# Changing a nanobody against a putative phage tail fiber protein

The target is putative phage tail fiber protein S from Pseudomonadota, possibly a single domain of it: MPLTVDIKWREQYASSALNRKLAGVLDPGIYWGFAVAPGGGLNVRVFEGADPDYPVSVAVVERDGYSMTVRLDTDETVPILAPGTWHIVLEGSYIVGQDTSAALKAVPSPAPHHVVLAKVVVPEGAAAITTGMISAVGRSEAHPALHVARMVTMVTSLTESLIDARARLTNLERWAQAAGFDPATMY

The starting nanobody, numbered sequentially along its chain, is: QVQLVESGGGLVQPGGSLRLSCAASGFTSSIDVMAWFRQAPGKEREGVSWLLTGSGKATYVDSVKDRFTISRHNANNTVYLQMNMLKPEDTAIYYCAAITFPRGRSYGGVEEYWGQGTQVTVSS

Predicted starting complex, target first:
């Protein structure tokens, strides 16, 4: 099975409660990988992550109040059965008491719960999908949750202020020593 | 210039073996996937095998599993397709492909490069 969902219904701790604890921390969308290329004929191929340090593709799917981490552990072929405009999507499903599932699909219109990987425009009479038919328009890239992004910004700003304050203090101590004052006794 | 050059094709009897090679040169960025495709007369070009160069993981279409092996030599940009237990239905022009994934936030899609192809004929 090329896709793995990292939450299961048979845990001692309720999966819905664990999922709610991550709300606002992990936005839905693609975190890395899920590249889409021609797969031969009227197929596309979706790839696992190419980075040797992160050799799987990772996305978060949000559906029906659940946030699911989905990994693509091996590349997979997705067929496109007709001419037209298609979207390659990642769809997740979590139903309490049942196994979780995820699927890669080609759909003409993405649903709100879909993570969009690529848009594929197939002309009438095309014998094969080419790279020119595939675009990243509408691709659902993940972003840090707003409060996480804000905290990173605040930490960066505080770090910069601290570095500046230390530099200024060091300069004052050098000036005091040059003027004959012992910095340890000035305060 | 980017180039992919296939070699190793030829005529072989059913049950025989061939090894195809594909030398890639002129790439300015890392190749993310090396792949083999084939096109039989009167048919659409189909994927055969894919090798993710970062992890070394290989995948195959069902019709060639356990008969074909994709590999590469020592982090260079040469990839091989070892084809064993060849059948007449494996007769095709075999193409090497290199796929580079976009880097950074601006995705223009993957880039795909093709060789000229090498003929494999399986007949008695």
């Amino acid at each position: 099975m090329p896709l793995t969902v990292d939450i299961k219904w048979r845990e001692q701790y309720a999966s819905s409660a664990l999922n709610r604890k991550l709300a606002g921390v992990l936005d839905p969308g693609i975190y890395w990988g899920f590249a889409v290329a021609p797969g031969g004929g009227l197929n596309v191929r979706v790839f696992e992550g190419a980075d040797p340090d992160y050799p799987v593709s990772v996305a978060v799917v949000e559906r029906d109040g659940y946030s699911m981490t989905v990994r693509l552990d091996t590349d997979e072929t997705v067929p496109i059965l007709a001419p037209g405009t298609w979207h390659i999507v990642l769809e997740g499903s979590y139903i309490v008491g049942q196994d979780t599932s995820a699927a890669l699909k080609a759909v003409p219109s993405p649903a709100p719960h879909h993570v969009v990987l690529a848009k594929v425009v197939v002309p009438e009479g095309a014998a094969a999908i080419t790279t020119g038919m595939i675009s990243a328009v509408g691709r659902s890239e993940a972003h840090p949750a707003l409060h996480v992004a804000r905290m990173v910004t605040m930490v960066t700003s505080l770090t910069e202020s601290l570095i500046d304050a230390r530099a200024r203090l060091t300069n004052l101590e050098r000036w005091a020593q040059a003027a004959g004052f012992d910095p340890a006794t000035m305060y | 210039q980017v180039q992919l050059v296939e070699s190793g094709g030829g005529l072989v009897q059913p049950g025989g073996s061939l090894r195809l090679s594909c030398a890639a040169s002129g790439f300015t960025s890392s190749i993310d996937v090396m792949a083999w495709f084939r096109q039989a007369p009167g048919k659409e070009r189909e994927g055969v095998s894919w090798l993710l160069t970062g992890s070394g993981k290989a995948t195959y279409v069902d019709s060639v599993k356990d008969r074909f092996t994709i590999s590469r030599h020592n982090a260079n940009n040469t990839v091989y397709l070892q084809m064993n237990m060849l059948k007449p239905e494996d007769t095709a022009i075999y193409y090497c492909a290199a796929i580079t994934f976009p880097r950074g936030r601006s995705y223009g899609g993957v880039e795909e490069y093709w060789g000229q192809g090498t003929q494999v004929t399986v007949s008695s």

Every structure and every effect on binding described here is computed, not measured.

## V110L

The binder's Val110, in CDR3, rests on the target's Val36 and Ala37. Does V110L improve the predicted affinity?

No, predicted affinity drops. Leucine keeps Ala37 but loses Val36, although the binder's Glu44 gains contact with the target's Ala127. The shorter valine probably fits this strand better.

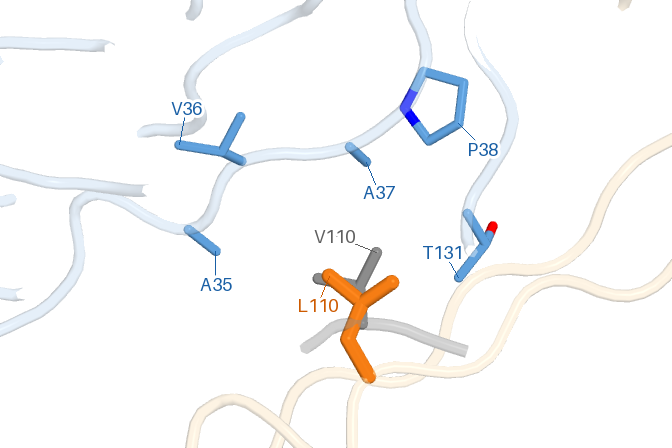
V110L beside target residues Val36, Ala37 and Pro38, with the old side chain gray, the new one orange and the target's residues blue. Only one of the repeated predictions is pictured each time, with dashes for its possible hydrogen bonds; the description keeps to bonds found in a majority of the models.

## I99M and Y107T

In CDR3, Ile99 lies against the target's Ala37 and Phe47, and Tyr107 against its Arg139. Is the I99M, Y107T mutant predicted to bind more tightly than the current lead, still the starting design?

No, far less tightly. The model cannot place this mutant with confidence, so there are no new contacts to read. Either change, or both, could be responsible.

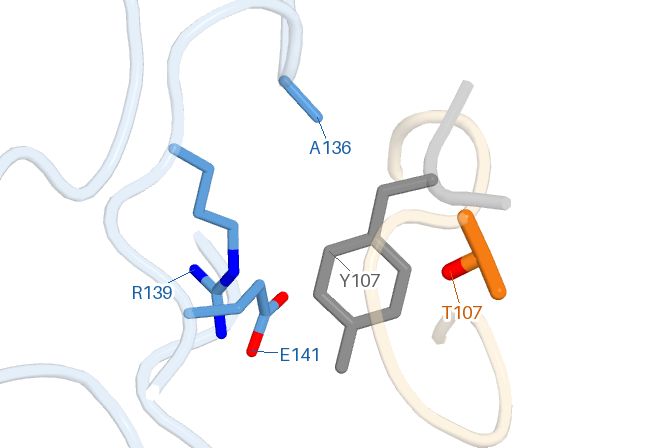
Y107T near the target's Ala136, Arg139 and Glu141.

## G54K and T100I

Gly54, in CDR2, only grazes the target's Ala50 and Pro52, while Thr100, in CDR3, makes no lasting contact. Do G54K and T100I tighten or loosen the modelled complex?

They tighten it, and this mutant becomes the lead. Lys54 settles against Ala50 and Pro52, plausibly using the hydrocarbon stretch of its side chain to cover surface that glycine cannot. Ile100 makes no steady contact, but an indirect contribution remains possible.

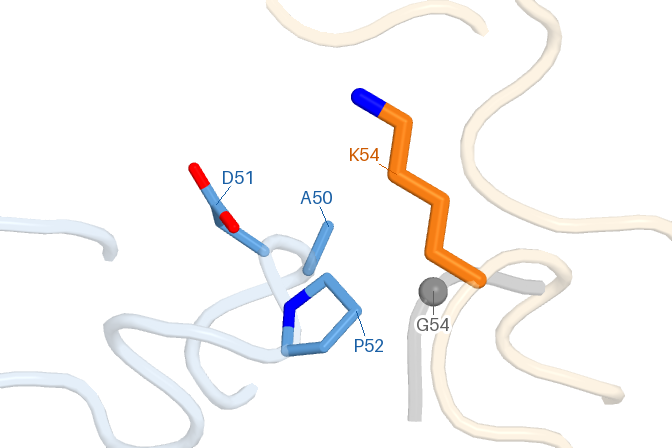
G54K beside the target's Ala50, Asp51 and Pro52.

## K57Y and G108Q

Lys57, in CDR2, packs and forms a salt bridge with the target's Glu48, and hydrogen-bonds to the backbone of its Asp73. Gly108, in CDR3, brushes the target's Ile134. Is there any predicted binding penalty from K57Y with G108Q?

Yes, a large one, and no reliable binding arrangement emerges. Tyrosine cannot supply the salt bridge, and glutamine may crowd the loop or restrict its backbone. The pair does not reveal which matters more.

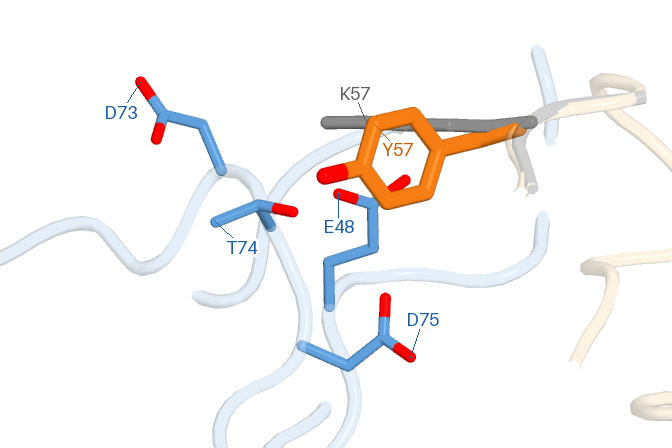
K57Y, laid onto the earlier design's pose, near the target's Glu48, Asp73, Thr74 and Asp75.

## G109L

Gly109, in CDR3, has no steady contact with the target. Would you agree that the G109L mutant is a better predicted binder than the current lead?

No, it is predicted to bind worse. Leucine only skims the target's Thr131, Ile134 and Ala136. The binder's Glu112 trades packing on Thr131 for a hydrogen bond, and its Ile99 loses the target's Ala37. The added bulk seems to disturb its neighbors while gaining little.

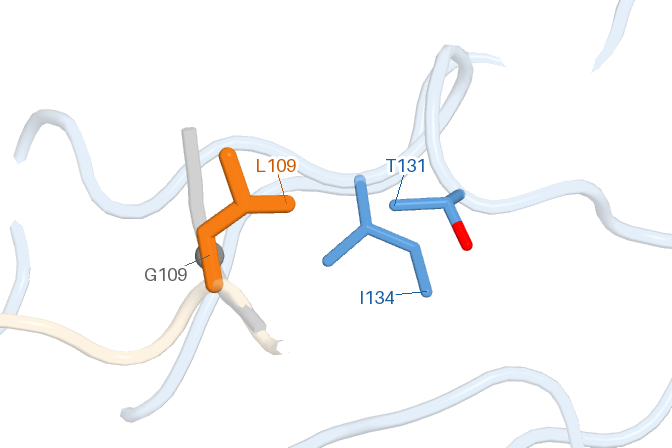
G109L near the target's Thr131 and Ile134.

## G109L and E112M

Gly109 has no steady partner, while nearby Glu112 lies against the target's Pro38 and Thr131. Should we expect G109L together with E112M to boost binding?

Yes, a boost is predicted, and both changes enter the lead. Met112 keeps both contacts, Leu109 lightly touches the target's Ile134, and the binder's Ile99 gains packing on the target's Phe47. Since G109L alone does worse, E112M makes the difference in this setting. Perhaps methionine accommodates the leucine better than glutamate does.

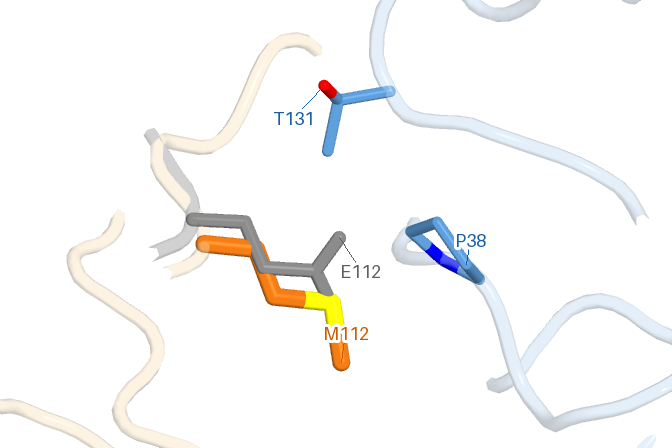
E112M beside the target's Pro38 and Thr131.

## P102L

Pro102, in CDR3, makes no sustained contact with the target. Can you tell whether P102L improves the predicted affinity?

It does, and the change is kept. Leu102 has no steady contact either, but the loop around it gains several. Tyr107 hydrogen-bonds to the backbone of the target's Gly33, Gly108 pairs backbone to backbone with its Val36, and Leu109 now packs on its Ile134. Removing proline's backbone constraint probably lets CDR3 sit better.

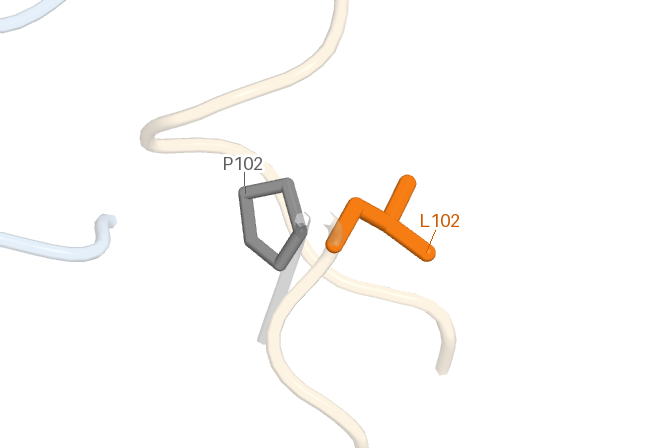
P102L, with no target residue close enough to be drawn.

## I99D

The binder's Ile99 sits on the target's Ala37 and Phe47. Does the I99D mutant bind more tightly than the current lead in the model?

No, much less tightly, and the model finds no convincing way to dock it. Aspartate puts a negative charge against a methyl group and an aromatic ring. Giving up its surrounding water there, with no compensating partner, is probably costly.

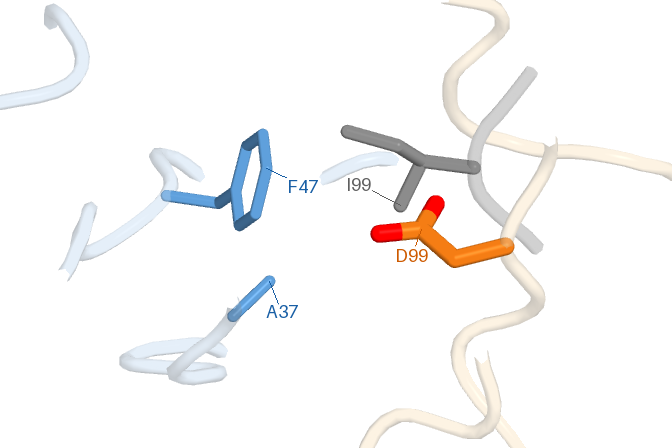
I99D beside the target's Ala37 and Phe47.

## F101Q and V110T

In CDR3, Phe101 covers the target's Ala35, Phe47 and Ala50, and Val110 touches its Ala37. In the model, do F101Q and V110T tighten or loosen the complex?

They loosen it greatly. Gln101 retains only Ala35. Thr110 keeps Ala37 and adds a hydrogen bond to the backbone of the target's Val36, while the binder's Tyr107 loses its bond to Gly33. Losing the ring from a nonpolar patch is a plausible cause, though neither change is tested alone.

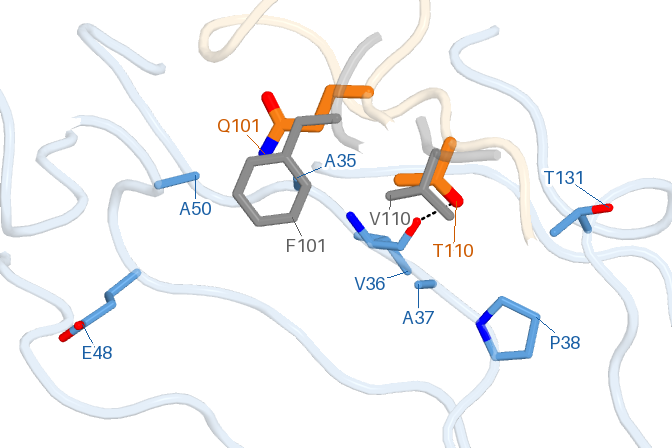
F101Q and V110T near the target's Ala35, Val36, Ala37 and Ala50.

## L52R and Y107G

Leu52, in CDR2, leans on the target's Glu48, and Tyr107 hydrogen-bonds to the backbone of its Gly33. Do L52R and Y107G carry any predicted binding penalty?

None; they bring a gain, and both join the lead. Arg52 forms salt bridges with the target's Glu48 and Asp75 and packs on Phe47 and Asp75. Gly107 hydrogen-bonds through its backbone to the target's Arg139. The binder's Thr59 switches its hydrogen bond from the target's Arg45 to Asp75, and its Gly47 loses a backbone bond to the target's Gly39. A positive charge between two acids is an appealing explanation, but the credit belongs to the pair.

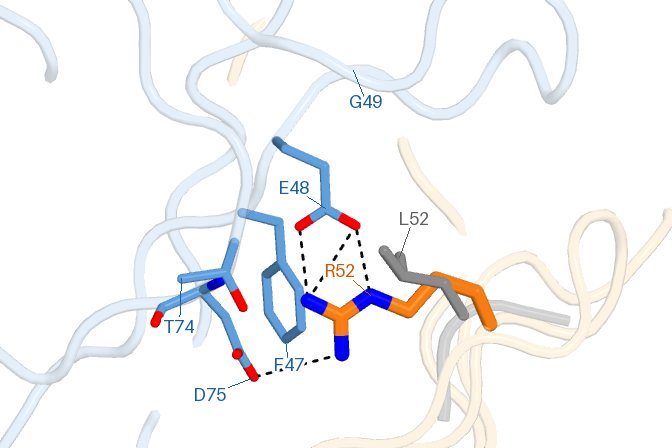
L52R beside the target's Phe47, Glu48 and Asp75.

## K54L and G107V

The binder's Lys54 rests on the target's Pro52, and the backbone of Gly107 bonds to its Arg139. Is it fair to say that K54L with G107V makes a better predicted binder?

No, it is about equal, so the lead stands. Leu54 still touches Pro52, and Val107 keeps the backbone bond. This suggests that neither contact needs a particular side chain, and that lysine's charge is dispensable at 54.

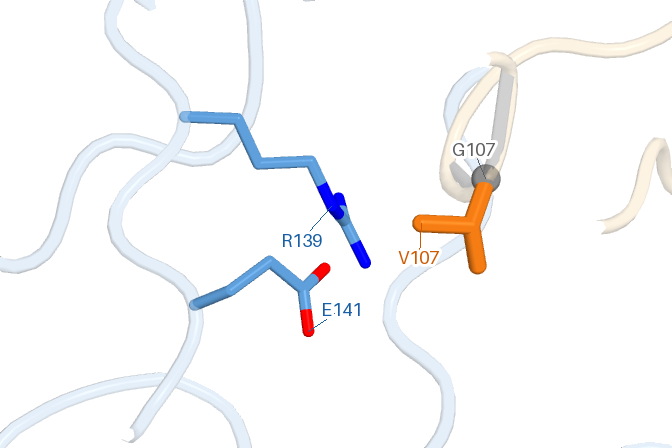
G107V near the target's Arg139 and Glu141.

## S55T

Ser55, in CDR2, also lies against the target's Pro52. Should we expect S55T to strengthen binding?

No, expect essentially no change, and serine stays. Threonine makes the same contact, and its extra methyl group apparently finds nothing more to cover.

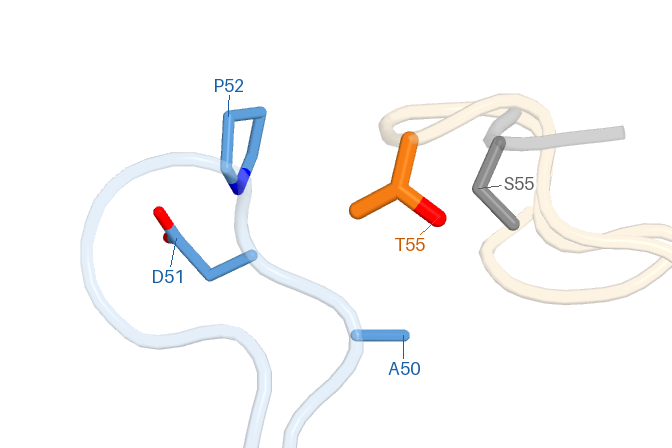
S55T beside the target's Ala50, Asp51 and Pro52.

## M112D

The binder's Met112 packs against the target's Pro38. Could you say whether M112D raises the predicted affinity?

It does not; predicted affinity holds steady, and methionine is retained. Asp112 leaves Pro38 to touch and hydrogen-bond with the target's Thr131, while the binder's Ile99 loses Phe47. These shifts may offset each other. An acid is tolerated here, so charge removal alone is an unlikely explanation for the earlier gain with E112M.

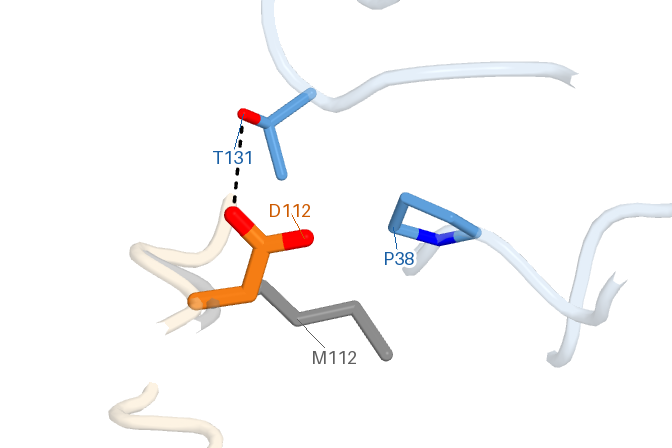
M112D beside the target's Pro38 and Thr131.

## F101L and L109F

The binder's Phe101 contacts the target's Ala35, Phe47 and Ala50, and Leu109 lies along its Ile134, Ser135 and Ala136. Is the F101L, L109F mutant expected to bind more tightly than the current lead?

No, less tightly. Leu101 reaches only Ala50, and Phe109 loses Ile134. The binder's Ile99 also loses Ala37, and Gly107 its bond to Arg139. New hydrogen bonds from framework residues Glu44 and Gly47 to the target's backbone at Leu42 and Gly39 do not make up for this. Both new side chains are nonpolar, so shape is the likely problem, at one site or both.

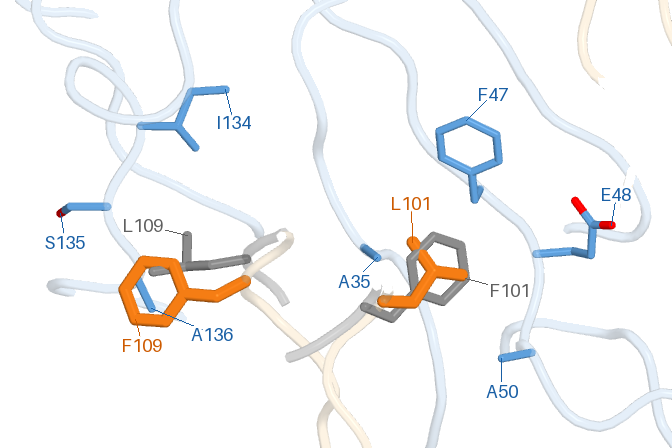
F101L and L109F near the target's Ala35, Phe47, Ala50, Ile134, Ser135 and Ala136.

## M112Q

The current lead still has Met112 against the target's Pro38. Does M112Q tighten or loosen the computed complex?

Neither to any clear degree, and the change is not kept. Glutamine, similar in length, preserves the Pro38 contact, though the binder's Ile99 loses Ala37. Position 112 appears to accept polar and nonpolar side chains alike.

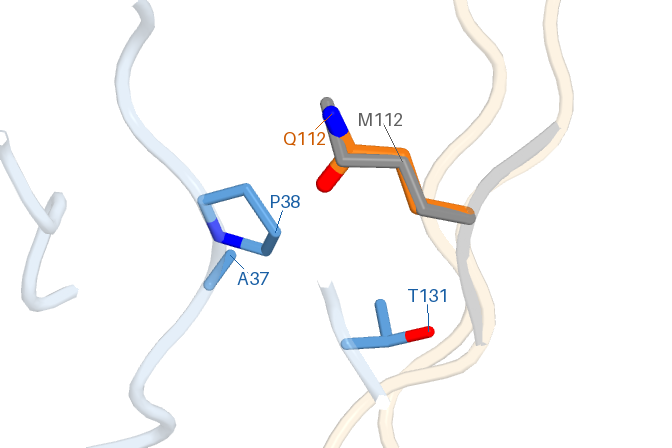
M112Q near the target's Ala37, Pro38 and Thr131.

## I99L

The binder's Ile99 spans the target's Ala37 and Phe47. Is any binding penalty predicted for I99L?

None, and no bonus either, so isoleucine stays. Leucine loses Ala37 but keeps Phe47. Unlike aspartate, it preserves the size and nonpolar character of the original, which probably suffices.

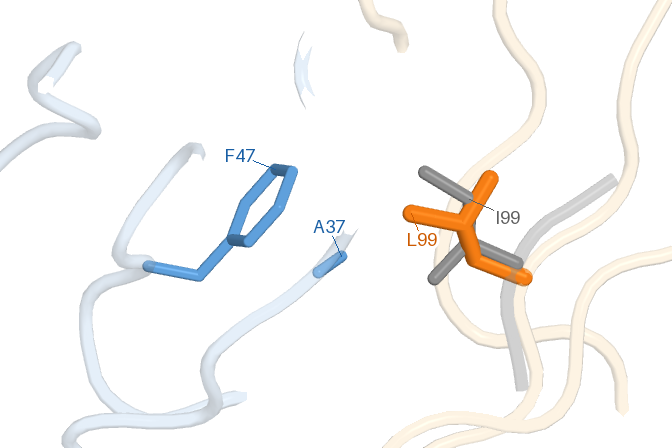
I99L beside the target's Ala37 and Phe47.

## The final design and what the target favors

The best design carries L52R, G54K, T100I, P102L, Y107G, G109L and E112M. It is predicted to bind far better than the start, with a confidently modelled interface.

Its sequence is: QVQLVESGGGLVQPGGSLRLSCAASGFTSSIDVMAWFRQAPGKEREGVSWLRTKSGKATYVDSVKDRFTISRHNANNTVYLQMNMLKPEDTAIYYCAAIIFLRGRSGGLVEMYWGQGTQVTVSS

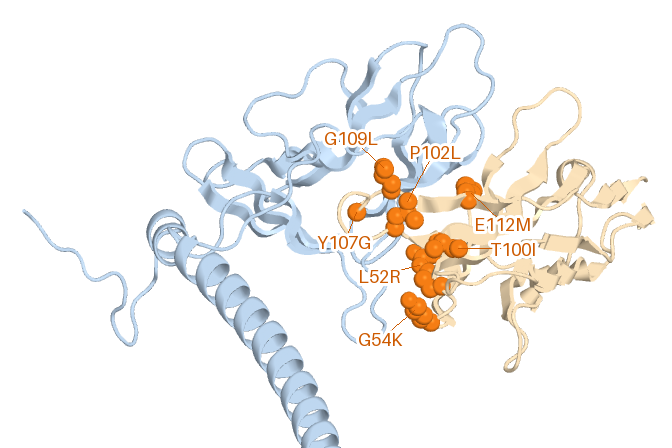
The whole final complex, with the target pale blue, the binder pale orange and the side chains that differ from the start as orange spheres.

The predictions favor nonpolar cover for the target's Ala35, Ala37 and Phe47: isoleucine or leucine at binder position 99, phenylalanine at 101 and valine at 110. The binder's Val33 and Trp50 also touch Phe47, and its Phe37, Glu44 and Arg45 meet the target's Gly39 to Gly41, though none of these is varied.

Near the target's Glu48 and Asp75, the predictions favor positive charge from the binder's Arg52 and Lys57, although each is tested only alongside another change. In CDR3 they favor leucine over proline at 102, apparently helping Gly108 pair with the target's Val36 and Leu109 lie on its Ile134. That leucine at 109 first pays off only with methionine at 112. In the final design, positions 54, 55, 107 and 112 tolerate the alternatives tried.

The predictions argue against aspartate at 99 and leucine at 110. They also counsel caution about replacing Phe101, Lys57 or Gly108, and about combining I99M with Y107T, though that evidence comes only from double mutants.